Student: How does a nanobody grip a surface that mixes oily leucines and methionines with charged arginines and aspartates? That is the problem posed by this PAS domain-containing protein from Ferrovibrio.

The target sequence, possibly a single domain of the protein, is: MQAYLEKAGVVDAFACEATMAPPGCWPDLQEPRFLHVLRHWAERRQSVDGKPGVRTPRSAIDPGAIRNCLPNVWIYQYLPDEDDFVCTLSGEGVNQAWGQSLIGKRVSSIMPAAIRDRVLLLYRSMLMMPAVQFSQRRILPNDGVTQSADRLIVPLSRDDGSPYGIFGVTIYHLGKQITFGDPRDIQGNVTFYDCNTLPQTLP

The starting nanobody is: QVQLVESGGGLVQAGGSLRLSCAASGFDSRLALTAWYRQAPGKEREWVAAIVEEFKITKYADSVKGRFTISRDNAKNTVYLQMNSLKPEDTAVYYCYVNYKGEYWGQGTQVTVSA

Predicted starting complex, target first:
């Protein structure tokens, strides 16, 4: 089963099927910045009856504790009245990848129309289930230099436990692979981790 | 305009099966988070199962895992909840929930499981 590129860039990130991880598992993360952010999020989950909850309050995210990750992090706040997300935090590496400062921008304003509904669905799903998401994507179109991105996304709550938004880390890799046999053989791995079944222990 | 039509509830003996349907109109339910919730008398509404068909994601509450299966028929734009090995504790009003550019709830369908 292969995902197909219909348009460049972000469309590939959402073209393949996703997998739900078995219950009781953390993502197996090798990149230290992913692990650092996941651990930070996990240790600050809102306590419910003496046990970790399913989301971490936005107010509990401490930039000082994740300083090494800040160029790669971003936060989108959900706007229920608009059915949209607004960027409230965006590291310079993320801004450079998008060619603009993202703070204050809506997902609907920066995403191409062709993928906007899928991106909004992905973000709402992660927030509302809620789930941790880890993805590894390679984009190898016939347009020359290939870019790939690995991404971790975790859900955030308001202080009262209601859904707030999503907190992501994106690590960009400049790929020099110009060809595969068939360009439509591009693949990505997307895994969702049900926050209701995450371990009480830290990753 | 989003509309949800639930069906398939009824009375069944313990150990039996039912299949609930949530027929959607006004949008493509592949592009939505669709879920079933239930509410027993005197209890708060609780989540049962969810599907995001576009990403092939399904999720189940521990109390129903292995007995209930959520699925979608693309041709009919309908989401199903297949409920097997029913127990008296499954007795509740079951609600279809859709998150697609807003939140929408069905009117509910009664499921009653007799001992």
């Amino acid at each position: 089963m292969q995902a197909y590129l219909e348009k460049a860039g972000v469309v590939d990130a959402f073209a393949c099927e996703a997998t739900m991880a078995p219950p009781g598992c953390w993502p197996d993360l090798q990149e230290p910045r992913f692990l650092h952010v996941l651990r930070h999020w996990a240790e600050r989950r809102q306590s419910v009856d003496g046990k970790p909850g399913v989301r971490t309050p936005r107010s509990a995210i401490d930039p000082g504790a994740i300083r090494n990750c800040l160029p790669n992090v971003w936060i989108y706040q959900y706007l229920p009245d608009e059915d949209d997300f607004v960027c409230t935090l965006s590291g310079e590496g993320v801004n450079q990848a998008w060619g603009q400062s993202l703070i204050g921008k809506r997902v609907s304003s920066i995403m191409p129309a062709a993928i906007r509904d899928r991106v909004l669905l992905l973000y709402r799903s992660m927030l509302m289930m809620p789930a941790v998401q880890f993805s590894q994507r390679r984009i190898l179109p016939n347009d020359g230099v290939t870019q790939s991105a690995d991404r971790l996304i975790v859900p955030l709550s308001r202080d009262d436990g209601s859904p707030y938004g999503i907190f992501g880390v994106t690590i960009y890799h400049l790929g020099k692979q110009i060809t595969f046999g068939d360009p439509r053989d591009i693949q990505g791995n997307v895994t969702f981790y049900d926050c209701n079944t995450l371990p009480q222990t830290l990753p | 305009q989003v509309q949800l039509v639930e069906s398939g509830g009824g009375l069944v003996q313990a150990g039996g099966s039912l299949r609930l349907s949530c027929a959607a109109s006004g949008f493509d339910s592949r592009l939505a988070l669709t879920a079933w919730y239930r509410q027993a008398p005197g209890k708060e509404r609780e989540w049962v199962a969810a599907i995001v068909e576009e990403f092939k994601i399904t999720k189940y509450a521990d109390s129903v895992k292995g007995r209930f299966t959520i699925s979608r028929d693309n041709a009919k734009n309908t989401v199903y909840l297949q409920m097997n090995s029913l127990k008296p504790e499954d007795t509740a009003v079951y609600y279809c929930y859709v998150n697609y550019k807003g939140e929408y709830w069905g009117q509910g369908t009664q499921v009653t499981v007799s001992a």

Tutor: Nonpolar groups favor burial, while charges need water or a partner. Every structure and binding outcome here is computed, and none is measured. Numbering runs sequentially along each chain, without an antibody scheme.

At the start, the binder's CDR2 loop lies against the target's helical Arg118, Leu121, Leu122 and Met129 and its strand residues Ala18, Phe192 and Asp194. CDR3 reaches target Arg124 and Asp83. Each step mutates the baseline, meaning the best binder so far.

Student: Is Glu103 to Asp, in CDR3, deleterious to binding?

Tutor: No, it is predicted to be about neutral. Neither side chain has a steady contact with the target, so shortening it while keeping the charge plausibly matters little. The baseline keeps Glu103.

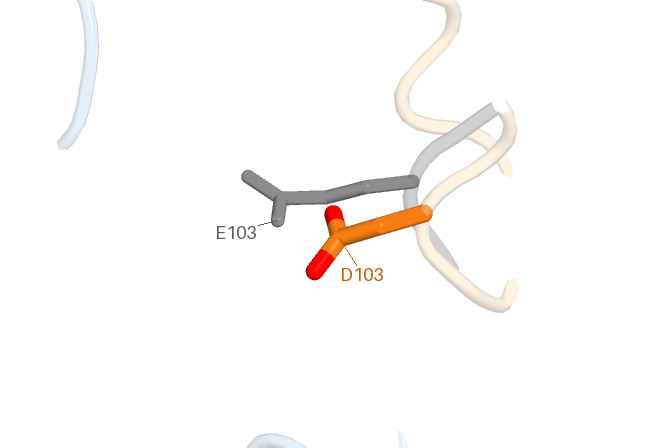
Glu103 to Asp, with the old side chain gray and the new one orange; target residues, blue in these close-ups, are too distant to be drawn. The close-ups each come from a single predicted structure, whose polar contacts are dashed; the description keeps to bonds found in a majority of the models.

Student: Would you keep or drop a variant with Ile57 to Thr in CDR2, plus Asn99 to Arg and Lys101 to Ile in CDR3?

Tutor: Drop it; predicted binding suffers greatly, and no reliable bound arrangement emerges. In the baseline, Ile57 rests on target Ala18, Met129 and Phe192, Asn99 hydrogen-bonds to Arg124, and Lys101 lies against Asp83. The variant may lose nonpolar contact, crowd positive charges together and forfeit a favorable charge pairing, but I can't separate these effects.

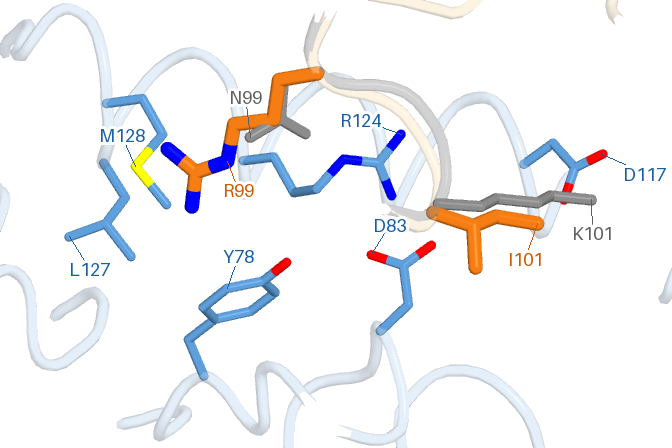
Asn99 to Arg and Lys101 to Ile, overlaid on the baseline pose near target Asp83, Arg124 and Met128.

Student: Does combining Leu33 to Met in CDR1 with Val52 to Ile and Lys59 to Asn in CDR2 weaken or strengthen the association?

Tutor: It strengthens it in the prediction. Leu33 only grazes the target, whereas Met33 settles against its Met128. Ile52 retains the contact with target Leu121. Asn59 gives up lysine's salt bridge to target Asp194 and its contacts with Met129, but hydrogen-bonds to Asp194 and meets Met20. Binder Ile57 also gains target Thr19 and loses Phe192. The fit may be snugger, though this step credits no single mutation. All three enter the baseline.

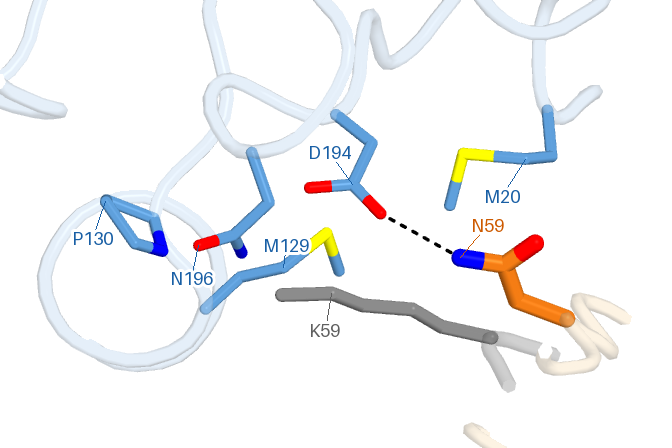
Lys59 to Asn, with target Met20, Met129 and Asp194.

Student: Tell me whether Ile52 to Leu, Asn59 to Ser and Asn99 to Val together raise, lower or preserve binding.

Tutor: They lower predicted binding sharply. Yet Leu52 adds target Ser125 to its Leu121 contact, Ser59 still bonds to Asp194, and Val99 presses on Met128, which Asn99 only brushes in this baseline. Binder Met33 and Trp47 gain contacts too. None of that explains the loss, and the variant is set aside.

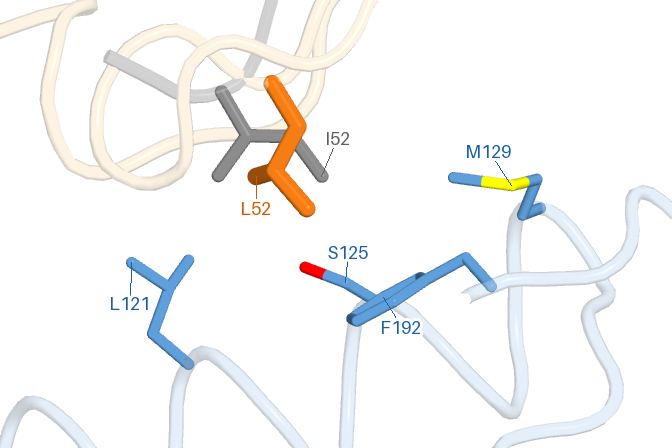
Ile52 to Leu, with target Leu121, Ser125, Met129 and Phe192.

Student: How's binding affected by Ile52 to Val alone?

Tutor: Negatively, according to the prediction. Both residues touch target Leu121, but binder Ile57 trades Thr19 for Phe192 again. Isoleucine's extra carbon probably fills the space beside the helix better. This reversal suggests that Ile52 contributes to the earlier gain, and it stays.

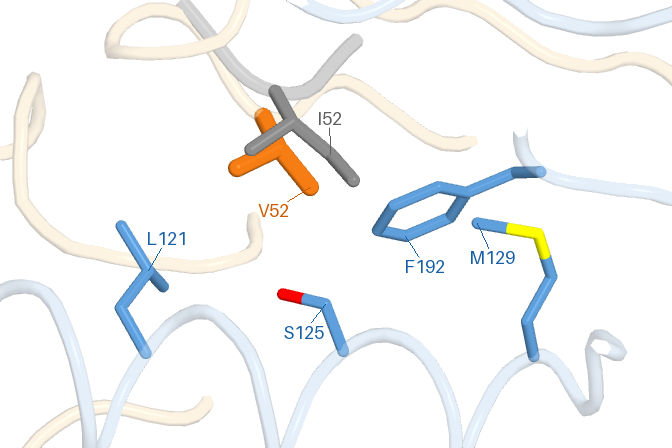
Ile52 to Val, with target Leu121, Ser125, Met129 and Phe192.

Student: Is Leu31 to Met, in CDR1, deleterious?

Tutor: No, it is predicted to be advantageous. Leu31 just skims target Leu121 and Arg124, while Met31 lies against Asp117 and Leu121. Binder Phe55 also gains a backbone-to-backbone hydrogen bond with target Ala18. A longer, unbranched side chain seems better able to reach the helix. Met31 joins the baseline.

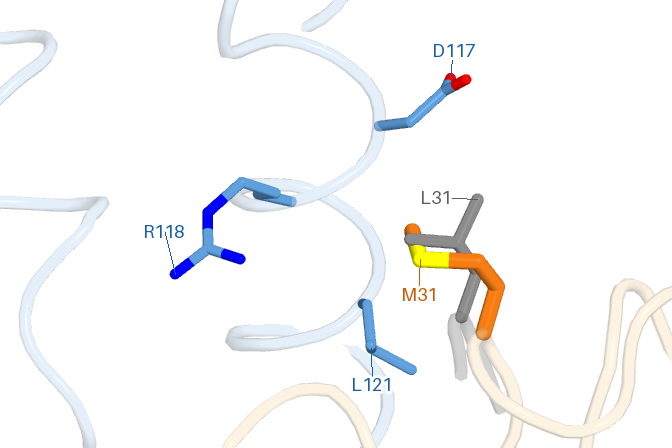
Leu31 to Met, with target Asp117, Arg118 and Leu121.

Student: Would you keep or drop Phe55 to Ile, in CDR2?

Tutor: Drop it; the expected binding is far poorer, with no dependable placement on the target. Besides its backbone bond, Phe55 nestles against target Arg118, Leu121 and Leu122. Isoleucine is also hydrophobic, but its smaller, branched shape probably cannot replace a flat ring there.

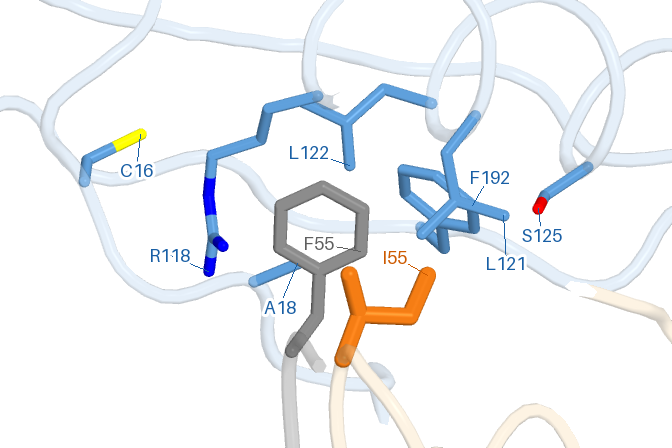
Phe55 to Ile, with target Ala18, Arg118, Leu121 and Leu122.

Student: Does Phe55 to Trp weaken or strengthen the association?

Tutor: It weakens the modelled association greatly. Trp55 keeps those helix contacts, touches target Ala13, Cys16 and Ala18, and hydrogen-bonds to the backbone of Arg118, but the backbone bond to Ala18 disappears. With both substitutes faring badly, I infer that this spot suits phenylalanine's particular size and shape. Phe55 remains.

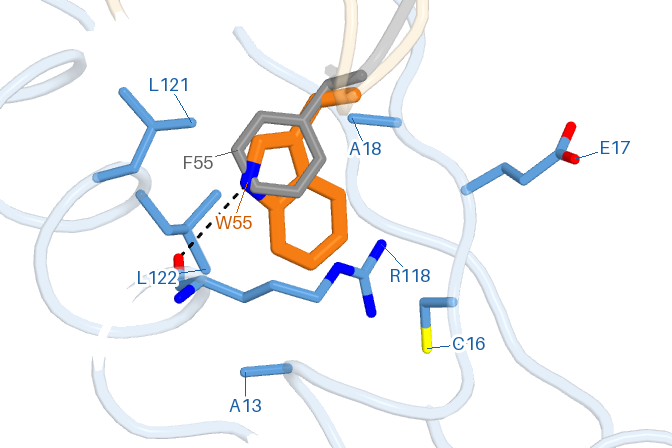
Phe55 to Trp, with target Ala13, Cys16, Ala18, Arg118, Leu121 and Leu122.

Student: Does Asn99 to Trp raise, lower or preserve binding?

Tutor: It lowers predicted binding. In this baseline, Asn99 touches target Arg124 and Met128 and hydrogen-bonds to the arginine. Trp99 touches both and reaches Tyr78, but lacks the bond. A compact polar residue may suit this spot better, so Asn99 stays.

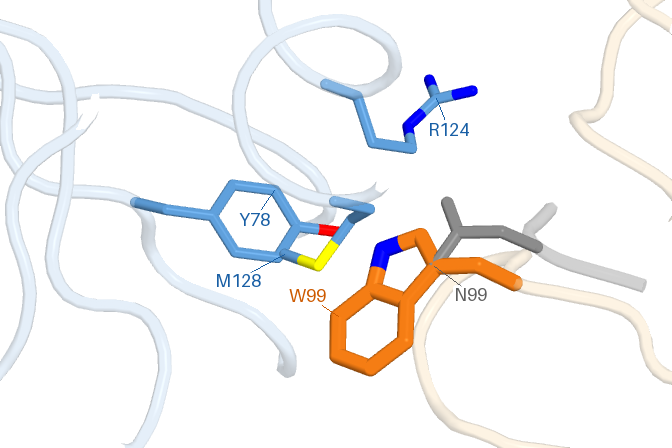
Asn99 to Trp, with target Tyr78, Arg124 and Met128.

Student: How's binding affected by Lys56 to Leu, in CDR2?

Tutor: Very negatively, in the model. Either residue lies against target Glu17, so the contacts alone don't explain it. Lysine's positive charge may complement that acid even without a steady salt bridge, which leucine cannot do. The baseline keeps Lys56.

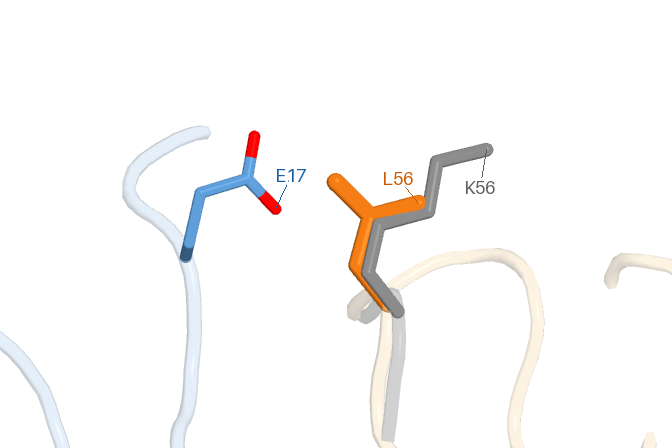
Lys56 to Leu, with target Glu17.

Student: Is Ile57 to Asp deleterious?

Tutor: Yes, it is predicted to be severely deleterious, and no convincing complex forms. Ile57 here covers target Ala18, Met20 and Phe192. Aspartate would have to shed water against a nonpolar patch with no compensating charge, which is a likely cause. Ile57 stays.

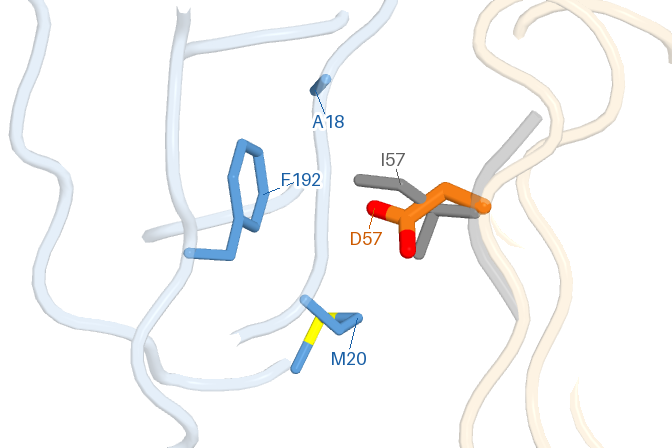
Ile57 to Asp, overlaid on the baseline pose near target Ala18, Met20 and Phe192.

Student: Would you keep or drop Tyr100 to Leu, in CDR3?

Tutor: Keep it; predicted binding improves. Tyr100 hardly meets target Arg124, and Leu100 only grazes Arg124 and Asp83. Elsewhere, the backbone of binder Met31 gains a hydrogen bond to Arg124, while Phe55 swaps its backbone bond with Ala18 for packing against it. The benefit may be indirect, with a smaller residue letting the loops settle differently. Leu100 enters the baseline.

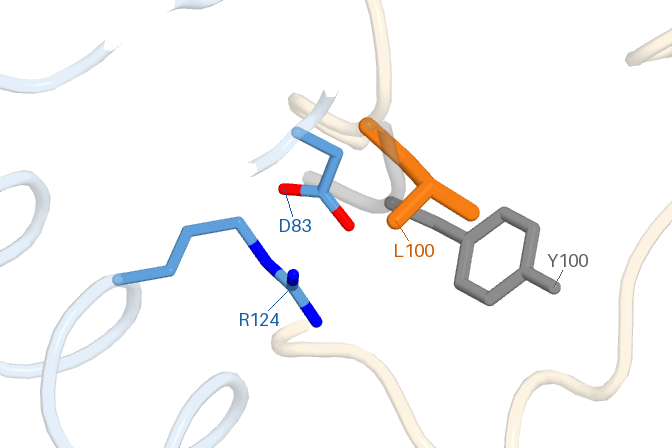
Tyr100 to Leu, with target Asp83 and Arg124.

Student: Do Met33 to Ser, Glu54 to Leu and Leu100 to Tyr together weaken or strengthen the association?

Tutor: They weaken it greatly in the prediction, leaving the binder's position uncertain. Met33 covers target Met128 and Met129, which serine is probably too short to do. Glu54, in CDR2, touches target Leu121 and forms a salt bridge with Arg118 that leucine cannot make. Tyr100 undoes the previous gain. Any of these could contribute, and none is adopted.

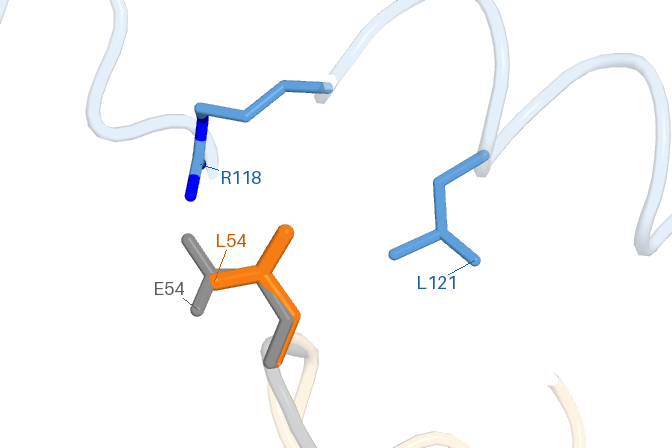
Glu54 to Leu, overlaid on the baseline pose near target Arg118 and Leu121.

Student: Tell me whether Thr58 to Ile, in CDR2, raises, lowers or preserves binding.

Tutor: It lowers the computed binding a great deal. Both residues make only glancing contact with target Met20, so the interface offers no explanation. Threonine might help shape the binder here, but that is a guess. Thr58 stays.

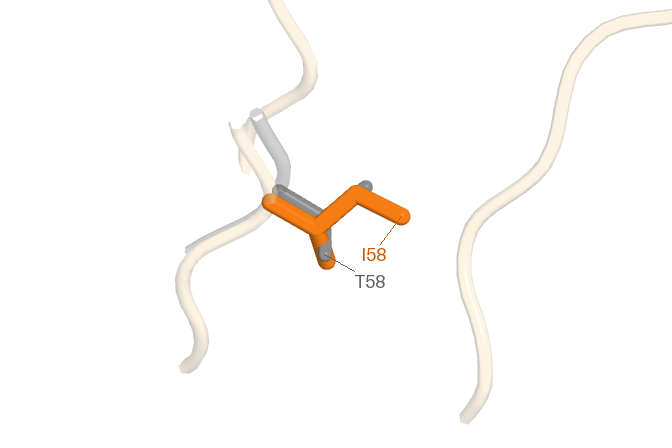
Thr58 to Ile, with no target residue near enough to be drawn.

Student: How's binding affected by Ile52 to Val, Ile57 to Arg and Lys101 to Met together?

Tutor: Very negatively, the prediction says, with no trustworthy docked structure. Ile52 now meets target Leu121 and Ser125, and valine has already done worse there. Arg57 would bring a charge to the largely nonpolar patch of target Ala18, Thr19, Met20 and Phe192. Met101 removes the positive charge beside target Asp83. The blame can't be apportioned, and the baseline stands.

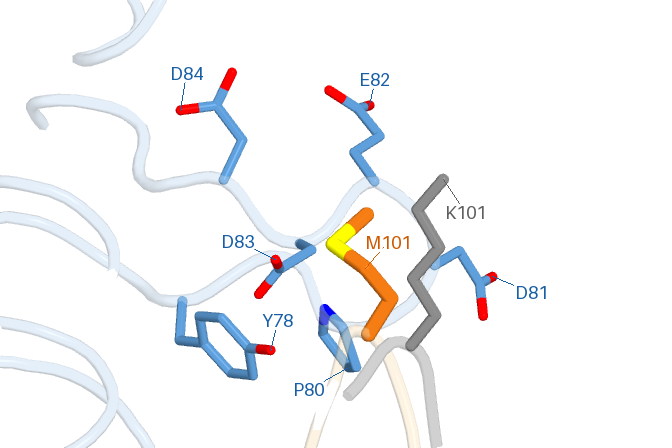
Lys101 to Met, overlaid on the baseline pose near target Asp81, Glu82, Asp83 and Asp84.

Student: Is Asn59 to Trp deleterious?

Tutor: Yes, it is expected to be deleterious. Trp59 keeps the contact with target Met20 and adds Met129, but loses the hydrogen bond to Asp194. The added bulk apparently doesn't repay that loss. The bond may not be the whole story, since lysine and serine also engage Asp194 in lower-ranked designs. Asn59 remains.

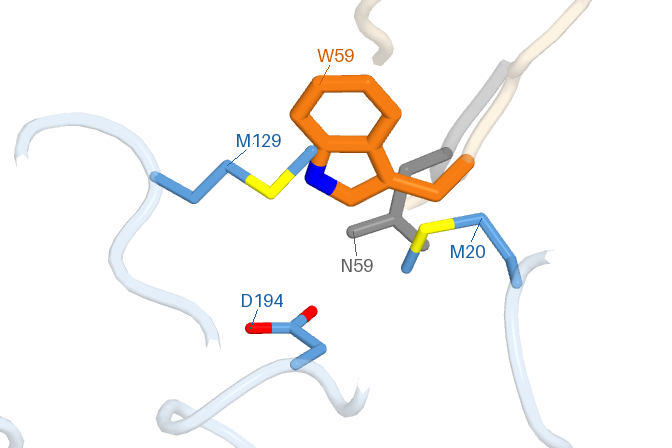
Asn59 to Trp, with target Met20, Met129 and Asp194.

Student: Would you keep or drop Gly102 to Ser, in CDR3?

Tutor: Drop it; modelled binding suffers badly. Gly102 brushes target Pro80, and Ser102 has no lasting contact. Binder Met31 also loses its backbone bond to target Arg124, and Asn99 leaves Met128. Glycine permits backbone angles that other residues resist, so serine may reshape the loop.

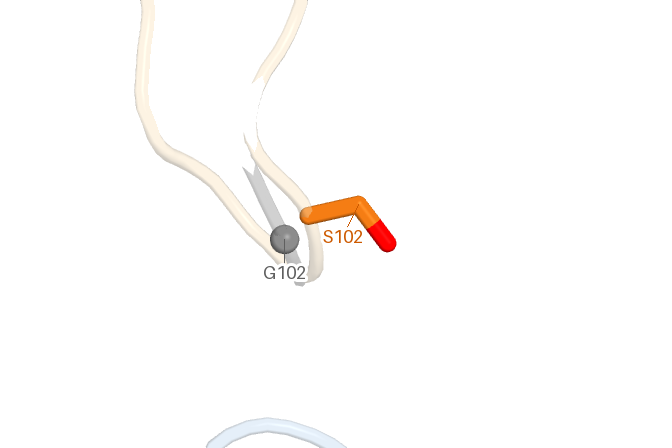
Gly102 to Ser, with no target residue near enough to be drawn.

Student: Does Leu100 to Asp weaken or strengthen the association?

Tutor: It weakens the predicted association greatly. Leu100 sits lightly beside target Asp83 and Arg124, whereas Asp100 places a negative charge close to Asp83. Repulsion is the likely cause, and Leu100 stays.

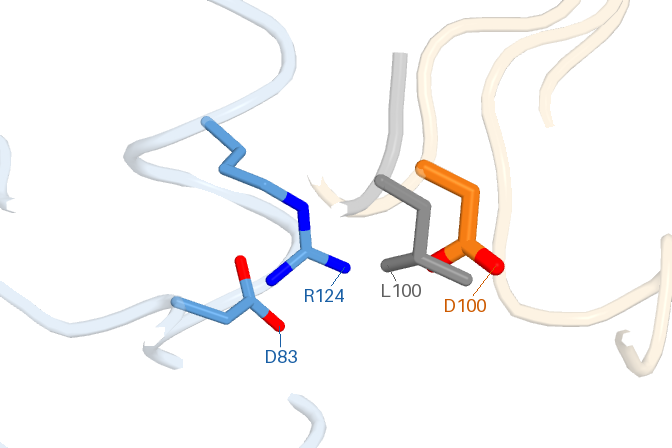
Leu100 to Asp, with target Asp83 and Arg124.

Student: Which design comes out best overall?

Tutor: The one carrying Leu31 to Met, Leu33 to Met, Val52 to Ile, Lys59 to Asn and Tyr100 to Leu. Its predicted binding is far better than the start's, and its interface is modelled with confidence.

Its sequence is: QVQLVESGGGLVQAGGSLRLSCAASGFDSRMAMTAWYRQAPGKEREWVAAIIEEFKITNYADSVKGRFTISRDNAKNTVYLQMNSLKPEDTAVYYCYVNLKGEYWGQGTQVTVSA

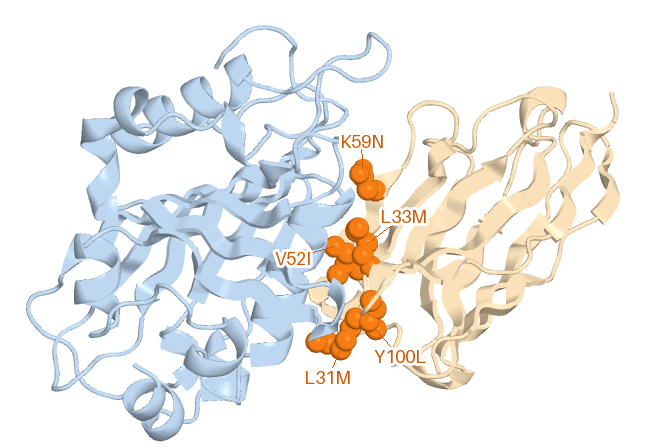
The whole final complex, with the target pale blue, the binder pale orange and the side chains that differ from the start as orange spheres.

Student: So what does this target want from a binder?

Tutor: The predictions favor closely fitted nonpolar side chains: binder Phe55 and Ile52 around target Leu121, Met31 reaching the same helix, and Ile57 over Ala18, Met20 and Phe192. Met33 covers target Met128 and Met129, though it is never changed alone.

Around these, they favor polar partners, with binder Asn59 at target Asp194, Lys56 near Glu17 and a compact Asn99 near Arg124 and Met128. Glu54 pairs with target Arg118 and Lys101 lies against Asp83, although both are altered only in combinations. Leu100, Thr58 and Gly102 are preferred despite scant contact.

They disfavor charge at binder position 57, an acid at 100, and tryptophan at 55, 59 or 99. On this surface, touching more of the target is no guarantee of better predicted binding.